Client: The target is a DUF6894 domain-containing protein from an unclassified Bradyrhizobium.

Target sequence: MSSRYFFHIRHGEHGERVSIDDEGTEFASAREADDYGARVACDISMDDFHYGDAEVSVVDASGNEIARHPFYPKLNS

Starting minibinder: SKVEELKEEIRKEIEEKLKEAGASEEEREEIRKRFERLLEKYEKESEKALKKVLKALKNLSAENPKMLGIRLHFIMFFAKKEAQ

Backbone model:
């Protein structure tokens, strides 16, 4: 049976959630959800917002943060 | 309107990504509903923000529906930030 995981954006010194994932996505395991979080962080390049301190926060259905993945440095393009 | 035209282009792009990913009918419906709920949540969409959403979708690799669903939340968030 799969569980639902939520992918938020945290930003700043205090880890404020600036983006809230209300929907969630089902994965068979926390490891799979973690891998997707890493993948999303890698794929994101948002030059206009300067999110140097931002990271993807992966949270399980119980509210426990199981992973954090910082955004990669901005691409020069 | 230009805004409504851009929303339709985005819907088409989402369908193309789902087709490329081999999404089931259930998965397609789930992502469609998620996008519509995100549009309702962000009641004011600007032409500029929607153009950015479309650009991000066109650059997205069509790997699977779960990635698209997660990315839609992020893409819509950044569109809202730009609309401010």
């Amino acid at each position: 049976m799969s569980s639902r995981y939520f992918f938020h954006i945290r930003h700043g010194e205090h880890g404020e959630r600036v983006s809230i994932d209300d929907e969630g996505t089902e994965f068979a395991s926390a490891r799979e959800a973690d891998d997707y979080g890493a993948r999303v962080a890698c794929d994101i390049s948002m030059d206009d917002f300067h999110y140097g301190d931002a990271e993807v926060s992966v949270v399980d259905a119980s509210g426990n943060e199981i992973a954090r993945h910082p955004f990669y440095p901005k691409l020069n393009s | 309107s230009k805004v409504e035209e851009l929303k339709e282009e985005i819907r088409k792009e989402i369908e193309e990504k789902l087709k490329e990913a081999g999404a089931s009918e259930e998965e397609r419906e789930e992502i469609r509903k998620r996008f519509e709920r995100l549009l309702e949540k962000y009641e004011k969409e600007s032409e500029k923000a929607l153009k950015k959403v479309l650009k991000a979708l066109k650059n997205l690799s069509a790997e699977n529906p779960k990635m698209l669903g997660i990315r839609l939340h992020f893409i819509m968030f950044f569109a809202k930030k730009e609309a401010q």

Consultant: All structures and binding outcomes here are computed predictions rather than measurements.

Client: Is K66Q+H73F+E82L likely to gain or lose affinity? Binder Lys66 touches target Thr25 and Phe27 and hydrogen-bonds to Glu26's backbone; His73 meets target Asp21, and Glu82 target Phe49.

Consultant: Likely to lose a great deal. No reliable complex emerges, so contacts cannot explain why.

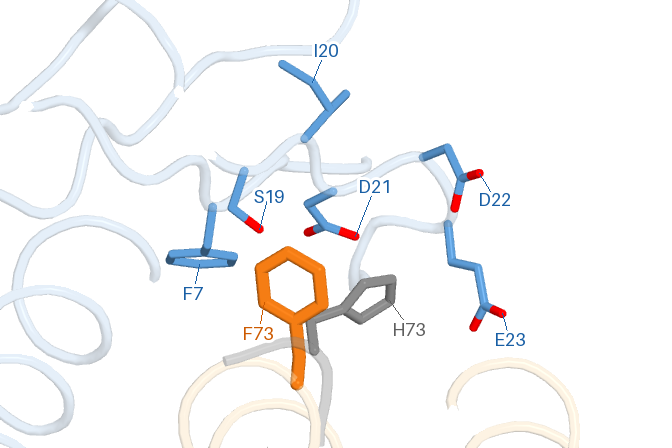
H73F, with the old side chain gray, the new one orange, and target residues including Phe7 and Asp21 blue. Dashes in these pictures mark polar contacts in a single prediction; the discussion ignores those that don't recur across predictions.

Client: True or false: H73Q+F74I would cost some binding. Binder Phe74 contacts target Phe7, Ile9, Val40, Ile44 and Val56.

Consultant: False; predicted binding improves, making this the parent sequence. Gln73 keeps target Asp21 and hydrogen-bonds to Phe7's backbone, while Ile74 touches target Ile9 and Ile44. The added bond, the reduced bulk or both may help.

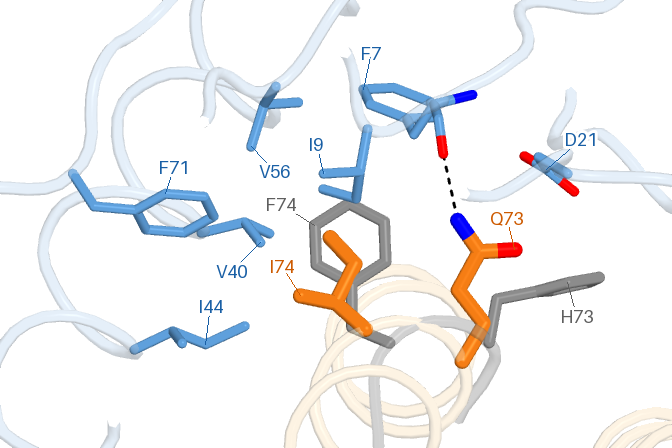
F74I and H73Q with target Phe7, Ile9, Asp21 and Ile44.

Client: Does the binder attach better after I70P+F77Y+F78L? Ile70 touches target Phe7, Thr25, Phe27 and Val40; Phe77 covers target Ile9, Val18 and Ser19; Phe78 meets target Phe49, Tyr51 and Phe71.

Consultant: No, it is predicted to attach far less well. On the target, Pro70 reaches only Phe7, Tyr77 trades Ser19 for Ile20, and Leu78 loses Phe71. Proline may also distort the binder's fourth helix, where all three sit.

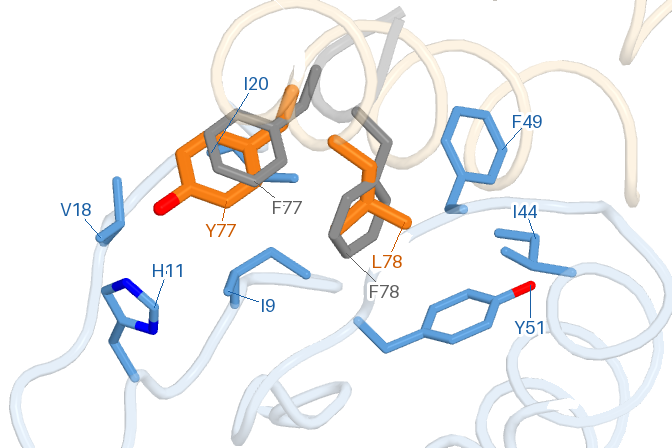
F78L and F77Y with target Ile9, Val18, Phe49 and Tyr51.

Client: Does N64H+F78M bind more tightly or more loosely than the parent sequence? Binder loop residue Asn64 hydrogen-bonds to target Tyr36.

Consultant: More loosely, by prediction. His64 touches Tyr36 without that bond. Met78 keeps Phe78's aromatic partners, though a flexible chain may fit them less well than a ring.

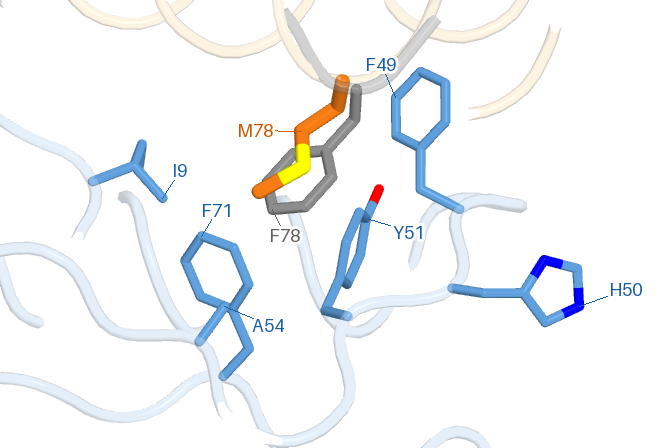
F78M with target Phe49, Tyr51 and Phe71.

Client: Would A56S+K66E+I70V make binding worse or better? Ala56, in the binder's third helix, rests against target Phe49.

Consultant: Much worse, as modelled. Ser56 hydrogen-bonds to target Asp47, but Glu66 loses the backbone bond and Val70 touches only target Phe7 and Tyr36. A carboxylate probably suits this acidic region poorly.

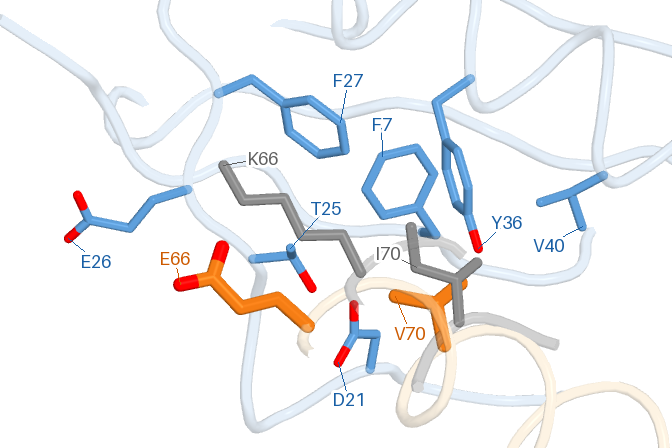
I70V and K66E with target Phe7, Thr25, Glu26 and Phe27.

Client: Is A56S+N64G+L68F likely to gain or lose affinity? Binder Leu68 has no lasting target contact.

Consultant: Likely to gain, and it becomes the parent sequence. Ser56 again bonds to target Asp47, while neither Gly64 nor Phe68 steadily engages the target. That bond or glycine's loop flexibility could help, but their effects are not separated.

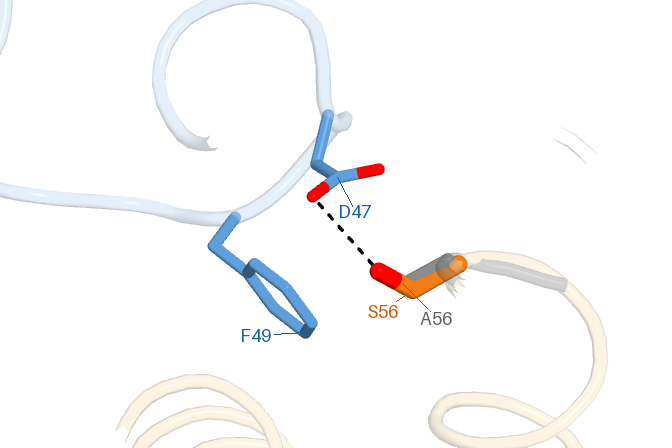
A56S with target Asp47 and Phe49.

Client: True or false: K66L+M67I+F78L would cost some binding. Binder Met67 lies along target helix residues Tyr36, Arg39 and Val40.

Consultant: True, with a large predicted loss. The binder shifts: Leu66 only grazes target Thr25, and Ile67 keeps just target Tyr36. Leu78 loses target Ile9, which Phe78 reaches in this parent sequence. Several anchors seem to loosen together.

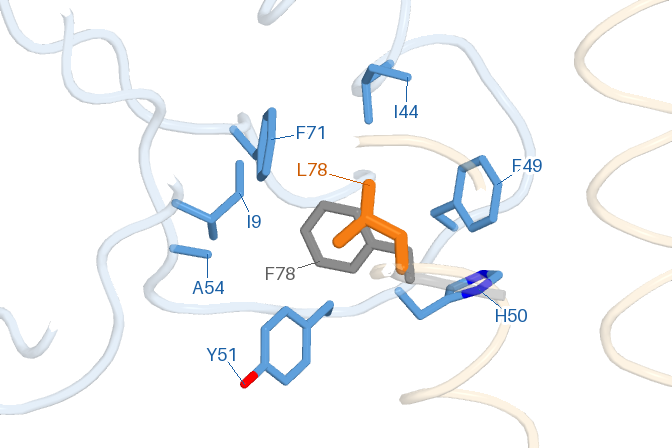
F78L with target Ile9, Phe49, Tyr51 and Phe71.

Client: Does M67I+F78L+E82Q attach better? Binder Glu82 now touches target Phe49 and hydrogen-bonds to both the backbone and side chain of His50.

Consultant: No, it is expected to attach less well. Ile67 keeps methionine's partners, but Leu78 loses target Ile9 and Phe71, and Gln82 loses the bond to His50's side chain. Either loss could matter.

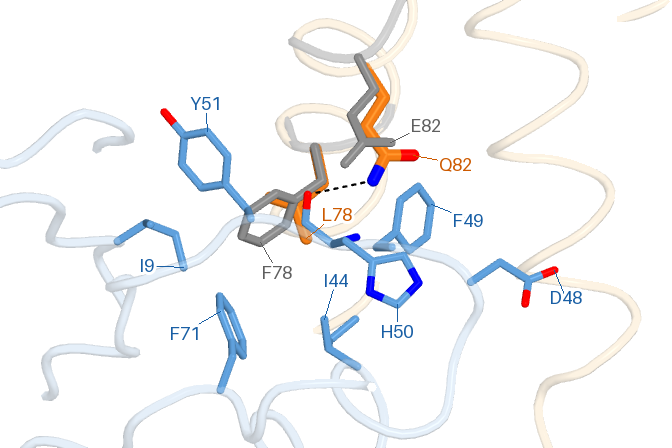
F78L and E82Q with target Phe49, His50 and Tyr51.

Client: Is K66L+R71I+F78E tighter or looser? Binder Arg71 lies against target Val40 and Ile44 and forms a salt bridge with Asp47.

Consultant: Far looser in the prediction, with no dependable placement on the target. Putting a charge into Phe78's hydrophobic site is one plausible cause.

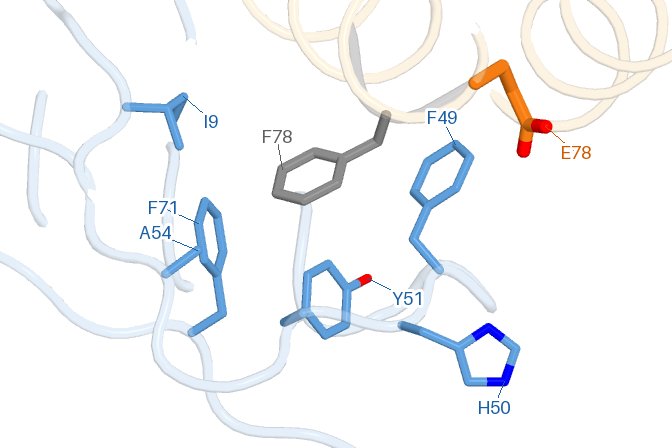
F78E, overlaid on the earlier design's pose, with target Ile9, Phe49 and Tyr51.

Client: Would G64N+M67I+F77Y be worse or better? It changes the contact-free Gly64 back to asparagine.

Consultant: Predicted binding is worse. Asn64 regains its bond to target Tyr36, Ile67 keeps the same partners, and Tyr77 bonds to target His11. These contacts don't explain the decline, though binder Arg34 loses a salt bridge to target Glu23.

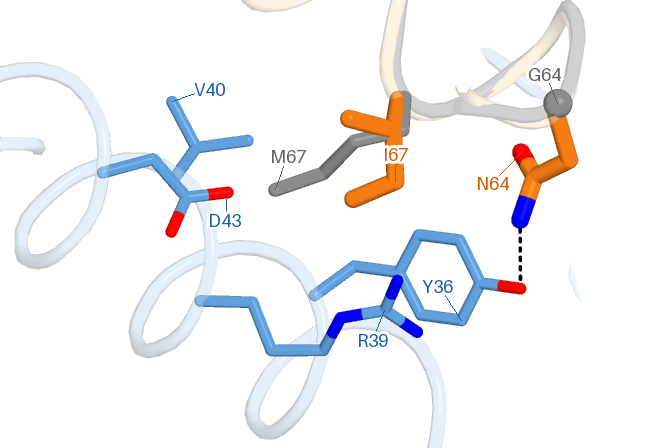
M67I and G64N with target Tyr36, Arg39 and Val40.

Client: Is K66L+F77Y likely to gain or lose affinity? Both original residues lie against target strands, around Glu26 and Val18 respectively.

Consultant: Likely to lose heavily. Tyr77 keeps phenylalanine's partners, and Leu66 touches target Thr25, Phe27 and Tyr36. Leucine's side chain cannot hydrogen-bond to Glu26's backbone, a likely cost, although the added hydroxyl may also contribute.

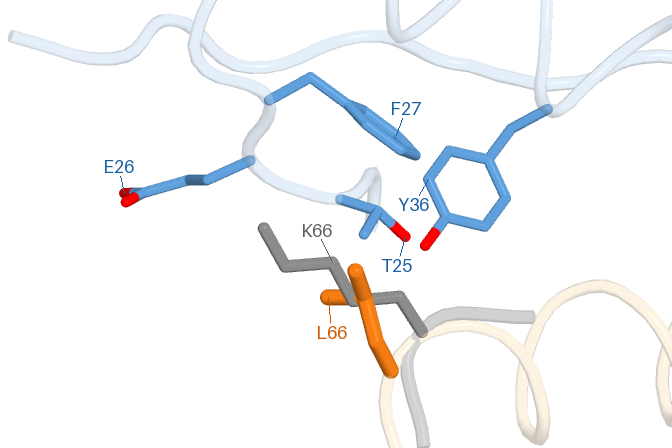
K66L with target Thr25, Glu26, Phe27 and Tyr36.

Client: True or false: A79S+E82L would cost some binding. Binder Ala79, like Glu82, touches target Phe49.

Consultant: True, predicted binding falls. Ser79 only brushes Phe49, while Leu82 keeps that contact but gives up both bonds to target His50. Position 82 probably needs its polar end.

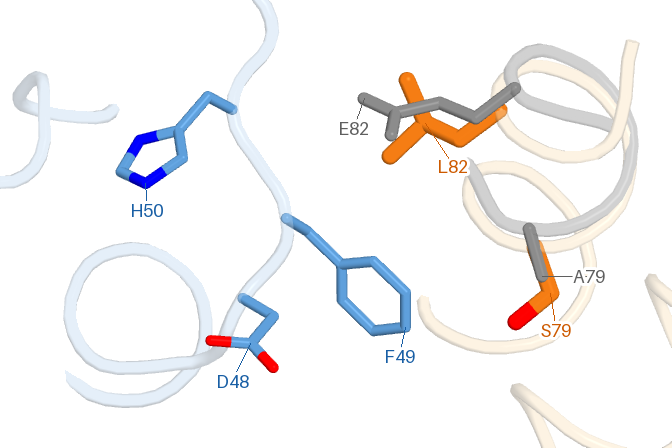
E82L and A79S with target Asp48, Phe49 and His50.

Client: Does M67F+I74F+E82I attach better? Binder Ile74 currently touches target Ile9, Val40 and Ile44.

Consultant: No, far less well, as modelled. On the target, Phe67 trades Arg39 and Val40 for Phe27, Ile82 loses His50, and Phe74 adds Phe7, Val56 and Phe71. That wider reach may reflect crowding rather than a better fit.

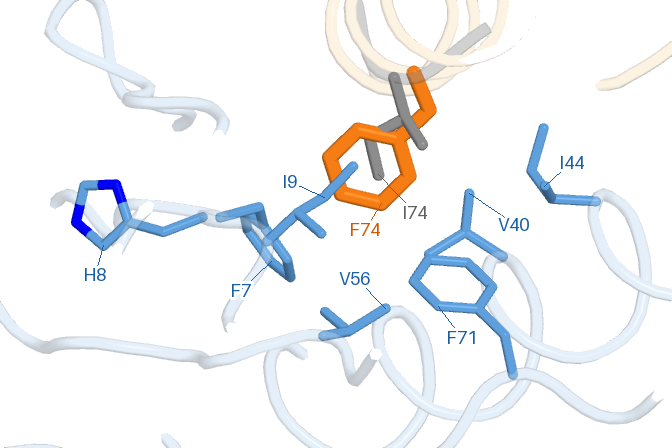
I74F with target Phe7, Ile9, Val40 and Ile44.

Client: Does I74Y+K81Q bind more tightly or more loosely? Binder Lys81 hardly reaches target His50.

Consultant: Much more loosely, by prediction. Gln81 skims target Tyr51. Tyr74 contacts the same residues as Phe74 and bonds to the backbones of target Phe7 and His8. Since position 81 is peripheral, aromatic bulk at 74 is the likelier problem, despite the extra contacts.

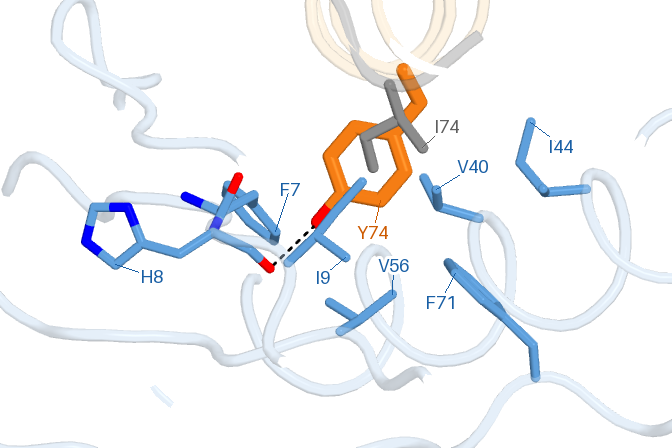
I74Y with target Phe7, His8, Ile9 and Val56.

Client: Would N59R+I70F+F78Y be worse or better? Binder Asn59 grazes target Asp47, while Ile70 and Phe78 occupy their hydrophobic sites.

Consultant: Far worse in predicted binding. Arg59 forms a salt bridge with target Asp48, but Phe70 trades target Thr25, Phe27 and Tyr36 for Ile9 and Val56. Tyr78 bonds to target His11 while losing Ile9 and Phe71. The larger side chains may displace useful packing.

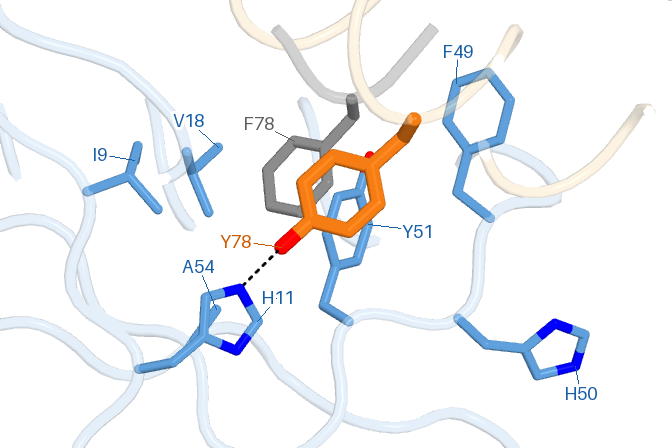
F78Y with target Ile9, His11, Phe49 and Tyr51.

Client: Is K41F+F78L+A79D likely to gain or lose affinity? Lys41, in the binder's second helix, bonds to target Ile20's backbone and pairs with Asp22.

Consultant: Likely to lose a lot, and this mutant has no trustworthy bound structure. Removing lysine's charge, shrinking Phe78 and placing aspartate beside target Phe49 could each hurt.

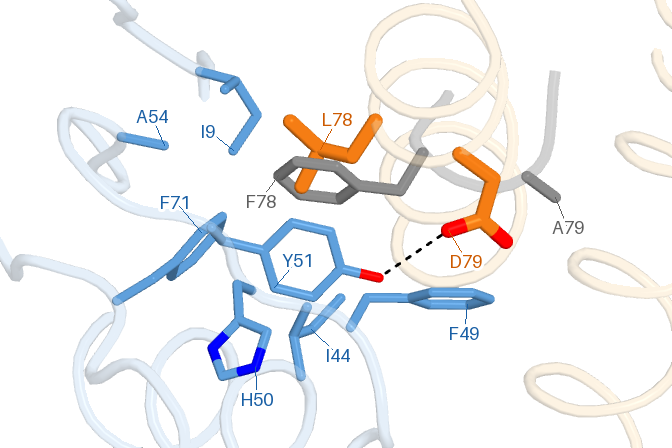
F78L and A79D with target Ile44, Phe49 and Tyr51.

Client: True or false: E45D+L60V+E82D would cost some binding. Binder loop residues Glu45 and Leu60 lack stable target contacts, whereas Glu82 holds target His50.

Consultant: False; predicted binding improves, and these mutations are kept. Asp45 and Val60 stay off the interface, and Asp82 preserves glutamate's contacts. Binder Arg71 switches its salt bridge from target Asp47 to Asp43. The contacts offer no clear explanation for the gain.

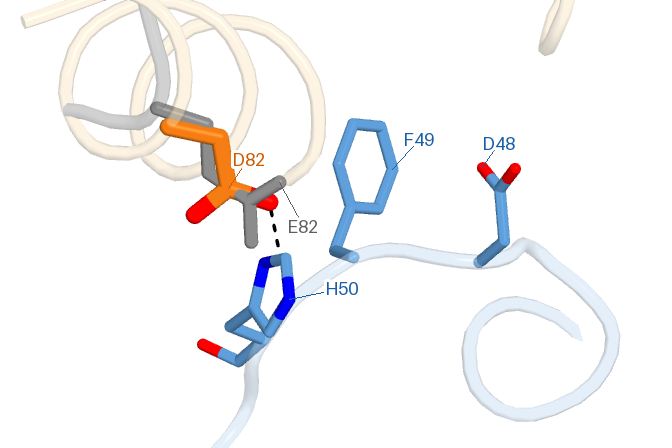
E82D with target Asp48, Phe49 and His50.

Client: Which design is best overall?

Consultant: The one carrying E45D+A56S+L60V+N64G+L68F+H73Q+F74I+E82D. It is predicted to bind far better than the start, with a confidently modelled interface.

Final sequence: SKVEELKEEIRKEIEEKLKEAGASEEEREEIRKRFERLLEKYEKDSEKALKKVLKSLKNVSAEGPKMFGIRLQIIMFFAKKDAQ

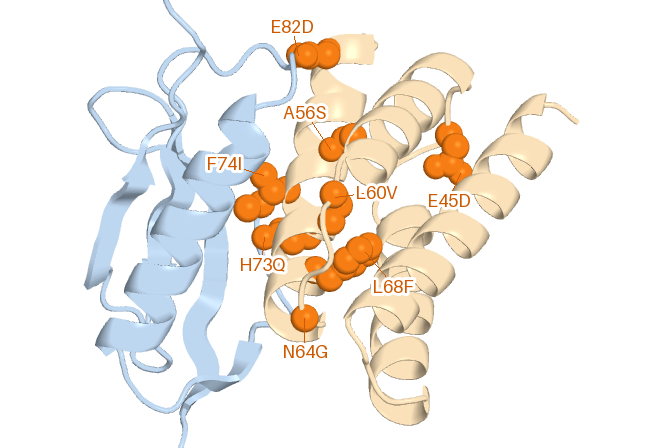
The final complex, with the target pale blue, the binder pale orange and side chains differing from the start as orange spheres.

Client: What does this target want from a binder?

Consultant: The predictions favor a hydrophobic face on the binder's fourth helix: flexible Met67 along the target helix, medium-sized Ile70 and Ile74 between the target's helix and strands, Phe77 against the strands, and Phe78 among target Phe49, Tyr51 and Phe71.

Around that face they favor polar anchors. Binder Lys66 and Gln73 bond to the target's backbone, Asp82 to target His50, and Ser56 to target Asp47. Binder Arg34, Arg37, Lys55 and Arg71 pair with the target's acidic residues.

They disfavor replacing Lys66, Met67, Ile70 or Phe78, an aromatic ring at 74, tyrosine at 77, and a hydrophobic residue at 82. Because every mutant combines mutations, these single-position preferences are inferences. Overall, the predictions favor side chains sized to their sites over bulkier ones that merely touch more of the target.